The target is an AMP-binding enzyme C-terminal domain-containing protein from candidate-phyla bacteria, and the binder is an antibody Fv.

Target: METVIVQLEGVTGVCVYGVPDVKWGEAIKAVVEVKAGGRYTAQQVTDFVGSKIARFKRPHLVVFTDALPRTAEGAVDRDAVKAKFGASA

Starting design: VH: QVQLPESGPRLVKPSETLSLTCSVSGESITRDISAWTWIRQHPGKGLEWIGNIYSRGSTDYSPSLKTRLTISIDTSKNQFYLRLNSATAADTAVYYCARYFQLTEVRVGDEDFEAVWGQGTTVTVSS VL: DIVMTQSPLSLPVTPGEPASISCRSSQSLLRTSGSSALDWYLQKPGQSPQLLIYLASIRASGVPDRFSGSGSGTYFTLKISRVEAEDVGVYYCMQFFNDVYTFGQGTKVEIK

Structure prediction before any mutation:
């Protein structure tokens, strides 16, 4: 999923993780690093994922940011992302 | 509720630098996922984009103005600035600042983009 | 540079009638997402421009549903299903492909 989302114009990083959902048990959250002013929608992200992989594995919640938390080595810090953007669906 | 008043000299002499300030109120200029924009409109004509500065400090400039253009930000004053060197009469226009804002958390199916413009300020370049 | 061409440049209308404005780009505005990098703005008399439509077809918050945008790639249309007196002003399309913005020339809509 992450390798698909990064193909979108202006996307510079992605972190996808499961979050608790009161109805379904777990939902998929995608945190997408983008350049400001590019006009992004959650629907565009989910539709693009659905066109490349199984439709029912699409993100349920999309969060846009201009800066993903990163390690000193420059990799996305997945634990820091979850701490900053939280669990919610 | 975001307001973007433009200010600066209304008359600029040819060859001098055109300098404008956009004062941001209602929101922090460091707010995530904002593009802070200058646009102008020549007398009786359409709109022309000048450039953007982003919350992280990077810039994009109009290719036609790039060699004369600087856009900068002062986070302590909550302001961003336009500087256009070597002014000519062709730079006479109404100058607008604007904010393009991407909402940070969006559930699928929600609308998530906003644009807000200042009221504009007229600058005349004349002897 | 991407050139944006609007048609018509002047559009006299009667209230209650439909109106249509076209915008053509010299290059495709289609992004990998399948969206097109195109906005529509309205500048009412004596006012600053305001966003009507972004990504060719999405209405901005607070914009009445009589406004709709369509098109993809190089050709775009703004439609007003029933023009109201408050809809007068100059309409601009704007492309933002590759982080460089270009406006069309504008279409002046006025009551005949």
């Amino acid at each position: 999923m992450e390798t698909v989302i990064v193909q979108l114009e202006g996307v510079t990083g992605v972190c996808v993780y499961g979050v608790p959902d009161v109805k379904w048990g777990e939902a998929i959250k995608a945190v997408v690093e983008v350049k400001a002013g590019g006009r992004y929608t959650a629907q565009q992200v989910t539709d693009f994922v659905g066109s490349k992989i199984a439709r029912f594995k699409r993100p349920h919640l999309v969060v846009f940011t201009d800066a993903l938390p990163r390690t000193a080595e420059g990799a996305v810090d997945r634990d820091a992302v979850k701490a900053k953007f939280g669990a919610s669906a | 509720q975001v307001q973007l008043p433009e200010s600066g000299p209304r008359l600029v002499k040819p060859s001098e630098t055109l300098s404008l300030t956009c004062s941001v109120s209602g929101e922090s200029i460091t707010r995530d996922i904002s593009a802070w924009t200058w646009i102008r409109q020549h007398p009786g004509k359409g709109l022309e984009w000048i450039g953007n500065i982003y919350s992280r400090g990077s810039t994009d400039y109009s290719p036609s103005l790039k060699t004369r253009l600087t856009i900068s930000i002062d986070t302590s004053k909550n302001q961003f600035y336009l500087r256009l060197n070597s002014a000519t009469a062709a730079d006479t226009a109404v100058y607008y600042c604007a904010r393009y804002f991407q909402l940070t958390e969006v559930r699928v199916g929600d609308e998530d983009f906003e644009a807000v413009w200042g009221q504009g300020t007229t600058v005349t370049v004349s002897s | 540079d991407i050139v944006m061409t609007q048609s018509p440049l002047s559009l006299p209308v009667t209230p209650g009638e439909p109106a249509s404005i076209s915008c053509r780009s010299s290059q495709s505005l289609l992004r990998t997402s399948g969206s097109s990098a195109l906005d529509w703005y309205l500048q009412k008399p004596g006012q600053s421009p305001q966003l009507l439509i972004y990504l060719a077809s999405i209405r901005a918050s607070g914009v009445p549903d009589r406004f709709s945008g369509s098109g993809s790639g190089t050709y775009f249309t703004l439609k007003i299903s029933r023009v109201e007196a408050e809809d007068v002003g100059v309409y601009y399309c704007m492309q933002f492909f590759n982080d460089v913005y270009t406006f069309g020339q504008g279409t002046k809509v006025e009551i005949k």

Binder residues are marked HC (heavy chain) or LC (light chain), and unmarked residues are the target's. Numbering is sequential along each chain. Every structure and outcome here is a computed prediction, untested by experiment.

In the starting design, HC CDR3 runs along the target's Val62 to Phe64 strand, making backbone hydrogen bonds, while HC CDR1 meets Thr65 and Asp66. Both chains surround Arg39 and form salt bridges to Lys35. LC CDR1 reaches Glu9, Gln44 and Phe48.

## Variant 1

Problem: Consider HC Phe113 to Asp and LC Asp99 to Glu. The phenylalanine packs against Arg39, and the aspartate pairs with Lys35. Does predicted binding rise, fall or hold?

Solution: It falls sharply, and the model cannot place the binder reliably. Losing the ring beside Arg39, lengthening Lys35's partner, or both could be responsible.

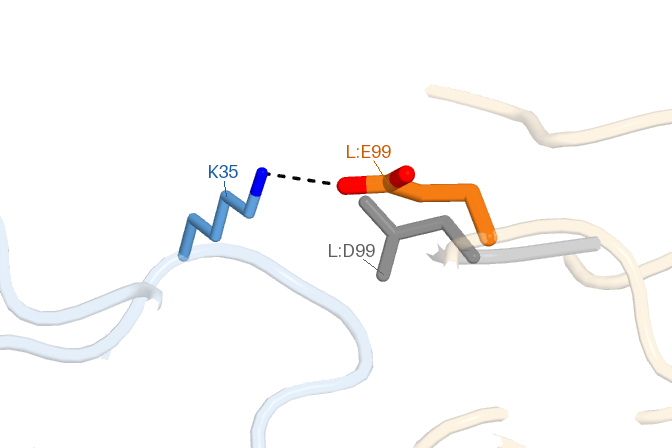
LC Asp99 to Glu beside Lys35, with the old side chain gray, the new one orange and the target blue. Dashes in these pictures mark polar contacts in a single prediction; a bond that most other predictions lack is treated as absent in the text.

## Variant 2

Problem: HC Asp60 and LC Asp99 both pair with Lys35, and HC Thr104 bonds backbone to backbone with Phe64. What's the likely effect of HC Asp60 to Glu, HC Thr104 to Trp and LC Asp99 to Met?

Solution: Likely a loss in binding. The tryptophan keeps the backbone bond and the methionine rests on Lys35 through Gly37, but both salt bridges vanish, a plausible cause.

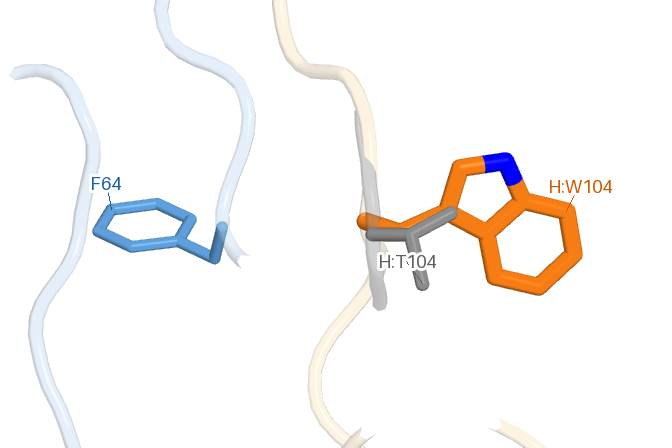
HC Thr104 to Trp beside Phe64.

## Variant 3

Problem: LC Leu30 grazes Glu9, and LC Phe96 lies against Arg39. How do LC Leu30 to His and LC Phe96 to Asp change affinity?

Solution: They probably lower it greatly. The aspartate gains a salt bridge to Arg39, but the histidine makes no lasting contact and HC CDR1 loses bonds to Asp66. Added charge may be a poor trade for an aromatic face.

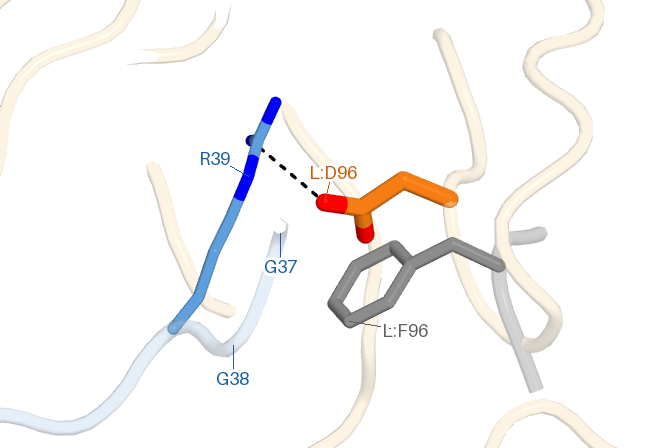
LC Phe96 to Asp with Gly37, Gly38 and Arg39.

## Variant 4

Problem: HC Ile33 packs against Ala36 and Phe64 through Asp66, while LC Ser33 brushes Leu8 and Gln44. After HC Ile33 to Gly and LC Ser33 to Asp, how well does the antibody bind?

Solution: Probably better than before, and this becomes the working design. The glycine makes little contact, while the aspartate settles against Leu8 and Phe48. Less bulk may let the loops seat better, though either substitution could supply the gain.

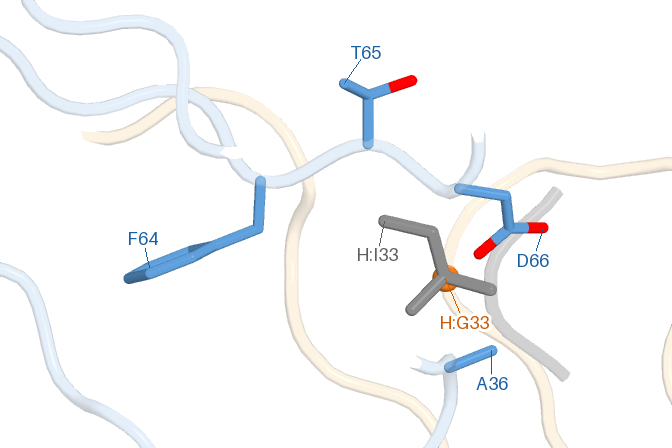
HC Ile33 to Gly with Ala36, Phe64, Thr65 and Asp66.

## Variant 5

Problem: HC Asp32 hydrogen-bonds to Thr65 and Asp66's backbone, and LC Asp33 contacts Leu8 and Phe48. HC Ser34 skims Ala36, and LC Ile58 skims Thr41 and Gln44. Categorise HC Asp32 to Ser, HC Ser34 to Asp, LC Asp33 to Ser and LC Ile58 to Arg: enhancing, reducing or neutral?

Solution: Strongly affinity-reducing, by prediction. HC Ser32 bonds to Asp66 but releases Thr65, LC Ser33 shifts to Tyr40, and the other two contribute little. LC CDR1 also loses contacts with Glu9, so both CDR1 loops may be weakened.

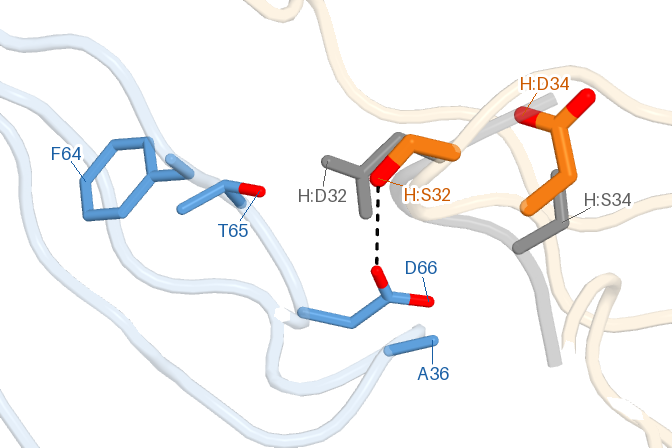
HC Asp32 to Ser and HC Ser34 to Asp with Ala36 and Phe64 through Asp66.

## Variant 6

Problem: LC Ser35 lightly touches Gln44, and LC Leu55 rests on Arg39. Is the variant with LC Ser35 to Thr and LC Leu55 to Phe predicted to bind better?

Solution: No, it is predicted comparable and is not kept. The threonine packs against Gln44, and the ring spans Arg39, Thr41 and Gln44. Lost HC Asp32 contacts may offset these gains.

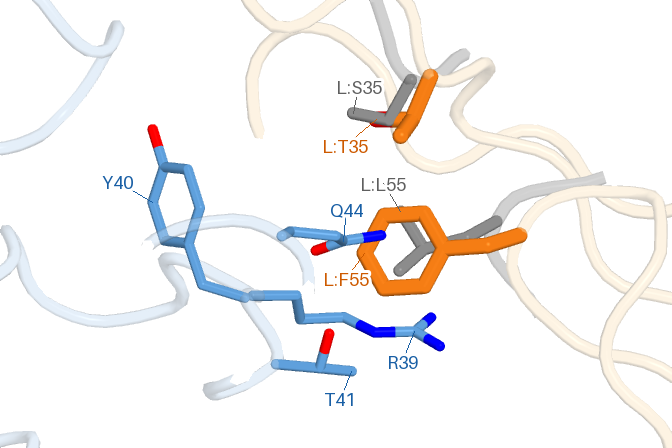
LC Leu55 to Phe and LC Ser35 to Thr with Arg39, Tyr40, Thr41 and Gln44.

## Variant 7

Problem: Consider HC Asp32 to Ser, HC Leu103 to Pro, LC Asp39 to Asn and LC Tyr54 to Arg. The original residues, respectively, bond to Thr65 and Asp66, graze Phe64, pair with Arg39 and graze Thr41. Does predicted binding rise, fall or hold?

Solution: It falls steeply, leaving no dependable bound structure. Removing Arg39's countercharge could hurt, as could a proline beside the strand pairing.

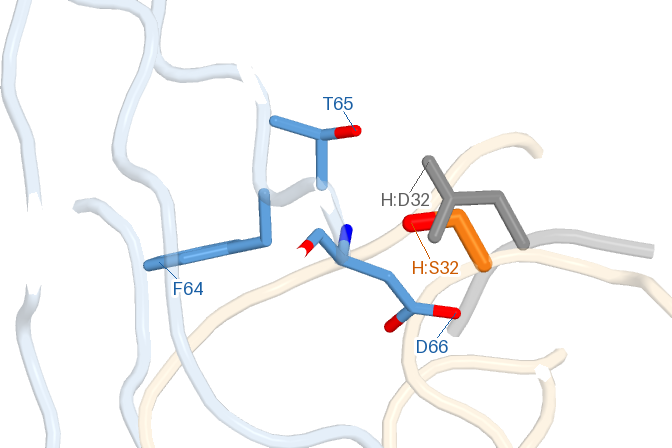
HC Asp32 to Ser, laid onto the working design's pose, with Phe64, Thr65 and Asp66.

## Variant 8

Problem: HC Glu105 pairs with Lys29 and HC Arg107 with Asp21. HC Phe113 packs against Arg39, which LC Tyr101 just reaches. What's the likely effect of HC Glu105 to Val, HC Arg107 to Asn, HC Phe113 to Gln and LC Tyr101 to Trp?

Solution: Likely a large loss, with the binder's position uncertain. Giving up two salt bridges and the ring beside Arg39 may be too much at once.

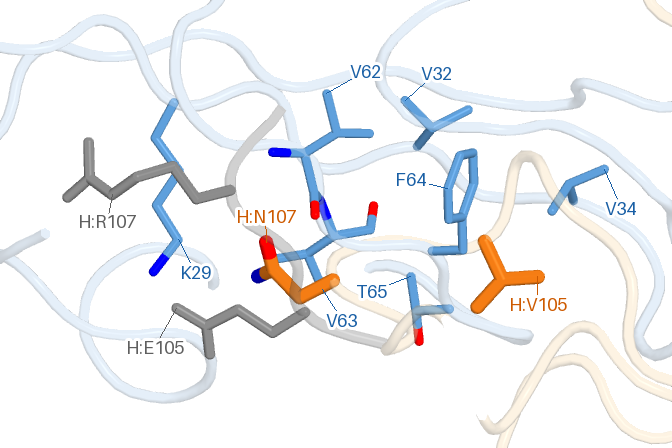
HC Glu105 to Val and HC Arg107 to Asn, laid onto the working design's pose, with Lys29 and Val62 through Thr65.

## Variant 9

Problem: HC Thr104 bonds to Phe64's backbone, LC Phe96 lies against Arg39, and LC Tyr101 brushes Gly37 and Arg39. How do HC Thr104 to Val, LC Phe96 to Trp and LC Tyr101 to Asp change affinity?

Solution: They probably lower it drastically, and no convincing complex emerges. Valine closely matches threonine's shape, so the reshaped surroundings of Arg39 are the likelier cause.

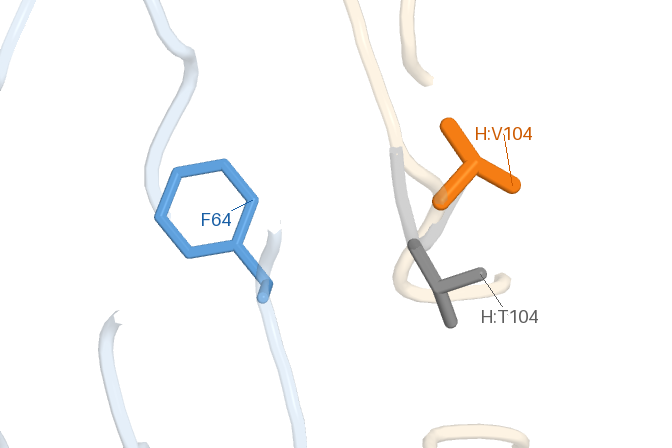
HC Thr104 to Val beside Phe64.

## Variant 10

Problem: HC Tyr100 contacts Arg39, and HC Val108 contacts Ala42, Gln43, Thr46 and His60. LC Arg31 touches Glu9 and Tyr40 and bonds to Arg39's backbone, while LC Asp99 pairs with Lys35. After HC Tyr100 to Leu, HC Val108 to Tyr, LC Arg31 to Leu and LC Asp99 to Val, how well does it bind?

Solution: Probably far less well, with no trustworthy placement. The hydrophobic LC replacements cannot make the old polar bonds, which may explain part of the drop.

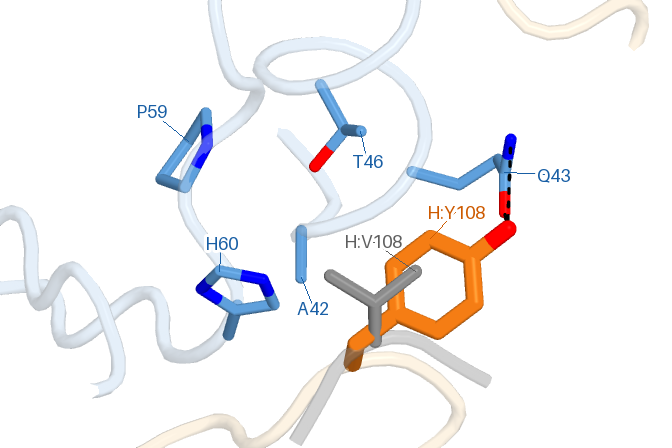
HC Val108 to Tyr with Ala42, Gln43, Thr46, Pro59 and His60.

## Variant 11

Problem: HC Arg56 rests on Ala67, and HC Thr104 bonds to Phe64's backbone. Categorise HC Arg56 to Trp with HC Thr104 to Val: enhancing, reducing or neutral?

Solution: Affinity-neutral in the model, so the working design stands. The tryptophan covers Lys35 and Asp66, perhaps compensating as the valine loses the backbone bond. This tolerance supports suspecting the LC substitutions in variant 9.

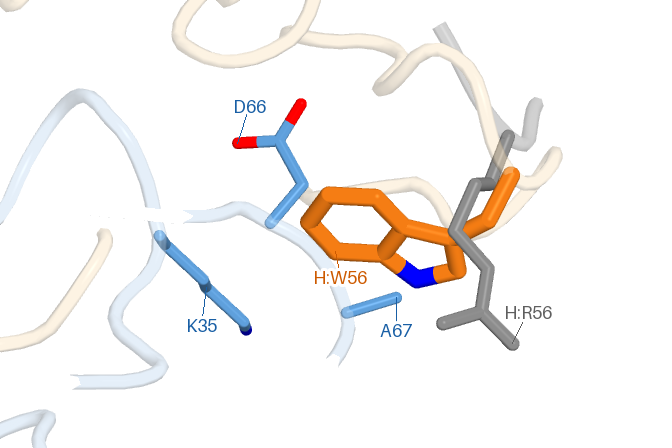
HC Arg56 to Trp with Lys35, Asp66 and Ala67.

## Variant 12

Problem: HC Asp32 holds Thr65 and Asp66, HC Tyr54 covers Lys35 and Ala36, HC Arg107 pairs with Asp21, and LC Arg31 bonds to Arg39's backbone. Do HC Asp32 to Glu, HC Tyr54 to Leu, HC Arg107 to Glu and LC Arg31 to Leu give a better predicted binder?

Solution: No, it is predicted much worse and has no reliable docking position. Reversing the charge facing Asp21 and again removing LC Arg31 are both plausible costs.

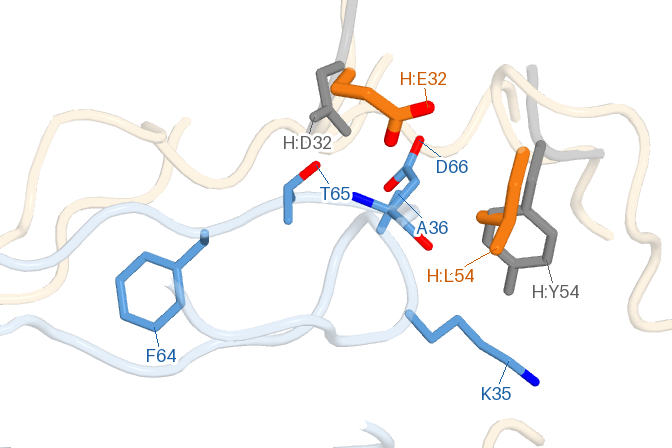
HC Asp32 to Glu and HC Tyr54 to Leu, laid onto the working design's pose, with Lys35, Ala36 and Phe64 through Asp66.

## Variant 13

Problem: Consider HC Arg31 to Ser, HC Val106 to Gln and HC Val108 to Pro. The arginine has no lasting contact. Both valines touch Ala42, and their backbones bond to Val62 and His60 respectively. Does predicted binding rise, fall or hold?

Solution: It rises, and all three carry forward. The glutamine keeps the Val62 bond, adds one to Ala42's backbone and packs against Phe64. The proline loses His60 but still contacts Ala42, Gln43 and Thr46, and may stiffen the loop. The serine stays off the target.

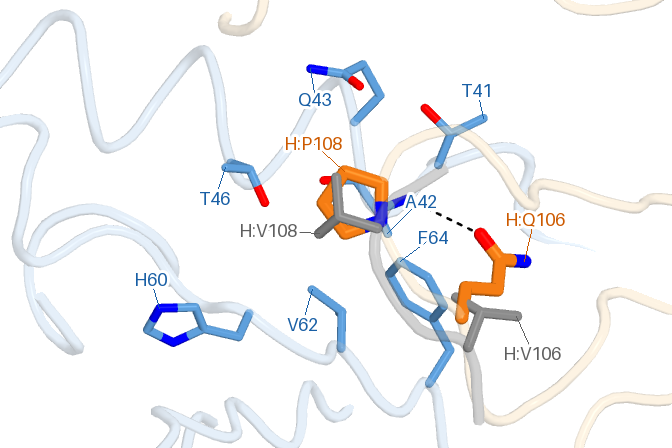
HC Val108 to Pro and HC Val106 to Gln with Ala42, Gln43, Thr46, Val62 and Phe64.

## Variant 14

Problem: HC Tyr54 packs against Lys35 and Ala36, while HC Ala115 makes no steady contact. What's the likely effect of HC Tyr54 to Asp and HC Ala115 to Gly?

Solution: Likely no real change, and the pair is set aside. The aspartate only grazes Ala36, but a new backbone bond between HC Gly33 and Gly37 may balance the lost packing.

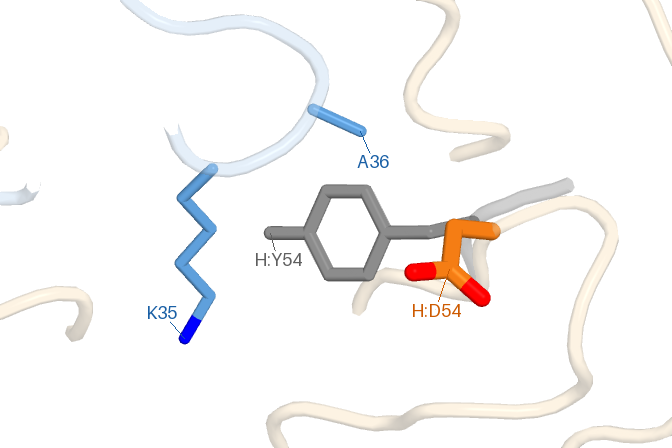
HC Tyr54 to Asp with Lys35 and Ala36.

## Variant 15

Problem: HC Arg56 touches Ala67, and LC Leu55 touches Arg39. How do HC Arg56 to Phe and LC Leu55 to Tyr change affinity?

Solution: They probably lower it severely, and the model finds no secure fit. Both positions accepted other aromatics earlier, so the contacts do not explain this.

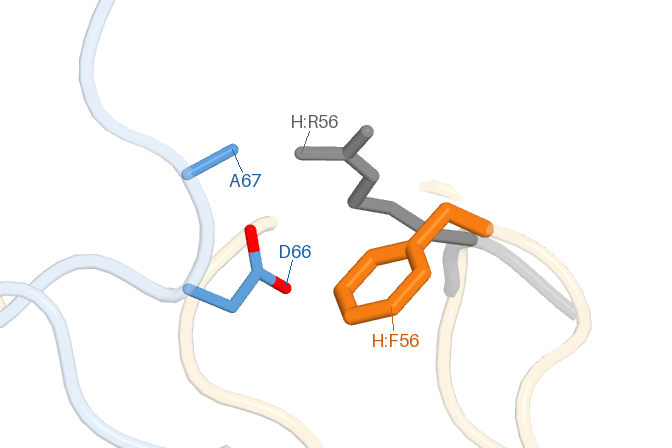
HC Arg56 to Phe, laid onto the working design's pose, with Asp66 and Ala67.

## Variant 16

Problem: HC Tyr54 covers Lys35 and Ala36, while HC Phe101, Asp110 and Ala115 lack steady contacts. After HC Tyr54 to Asp, HC Phe101 to Lys, HC Asp110 to Gly and HC Ala115 to Gly, how well does it bind?

Solution: Probably better than before, and all four join the working design. The bond to Gly37 reappears, and HC Gln102 gains contact with Gly38 and Arg39's backbone. Comparison with variant 14 points to HC Lys101, HC Gly110 or both. They make little or no contact, so they may act through loop shape.

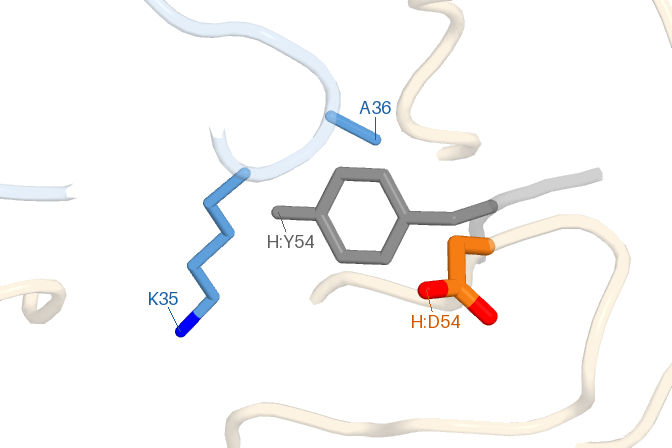
HC Tyr54 to Asp with Lys35 and Ala36.

## Variant 17

Problem: HC Ser34, Ala35 and Asp54 all sit by Ala36, and HC Pro108 now only brushes Gln43. Categorise HC Ser34 to Tyr, HC Ala35 to Tyr, HC Asp54 to Lys and HC Pro108 to Met: enhancing, reducing or neutral?

Solution: Strongly affinity-reducing, as modelled. HC Tyr35 and Lys54 bond to Val34's backbone and the methionine reaches Thr46 and Arg58, but the binder shifts. HC Gly33 loses its backbone bonds and HC Asp60 its salt bridge, suggesting that the added bulk displaces the loops.

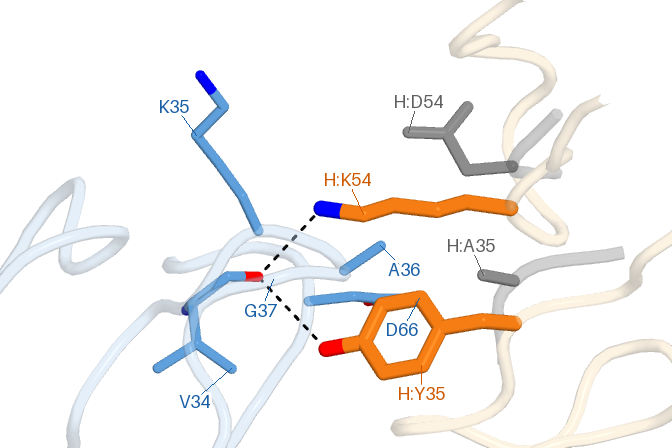
HC Ala35 to Tyr and HC Asp54 to Lys with Val34 through Gly37 and Asp66.

## What this target wants

The best design is variant 16, which includes the substitutions from variants 4 and 13. It is predicted to bind far better than the start, with a confidently modelled interface.

Final design: VH: QVQLPESGPRLVKPSETLSLTCSVSGESITSDGSAWTWIRQHPGKGLEWIGNIDSRGSTDYSPSLKTRLTISIDTSKNQFYLRLNSATAADTAVYYCARYKQLTEQRPGGEDFEGVWGQGTTVTVSS VL: DIVMTQSPLSLPVTPGEPASISCRSSQSLLRTDGSSALDWYLQKPGQSPQLLIYLASIRASGVPDRFSGSGSGTYFTLKISRVEAEDVGVYYCMQFFNDVYTFGQGTKVEIK

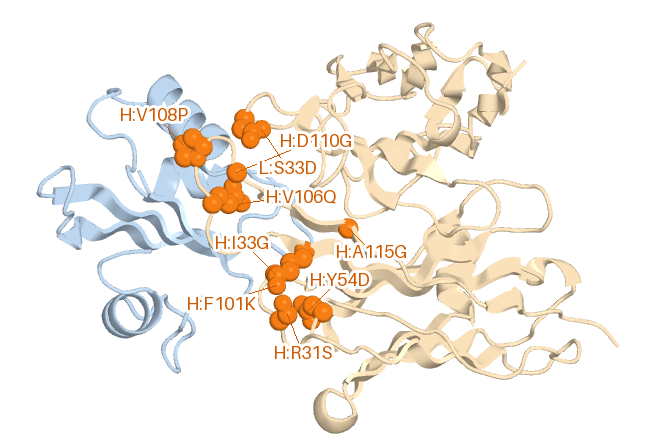
The final complex, with the target pale blue, the binder pale orange and side chains that differ from the start as orange spheres.

The predictions favor enclosing Arg39 with hydrophobic side chains (HC Phe113, LC Phe96 and LC Leu55) and one countercharge, LC Asp39. Lys35 suits two short acids, HC Asp60 and LC Asp99. HC Gln102 and LC Arg31 supply polar groups for the backbone around Arg39, while LC Thr32 and Asp33 cover Leu8 and Phe48.

Along Phe64 to Asp66, the model favors HC Asp32's hydrogen bonds, a salt bridge from HC Arg56 and backbone pairing at HC 104, though those last two positions tolerate some change. Small residues at HC 33 to 35 appear to let the backbone approach Gly37 and Asp66.

Since substitutions always came in groups, individual credit remains an inference. Still, the predictions argue against crowding HC CDR1, replacing the phenylalanines beside Arg39, or giving up the salt bridges to Lys35.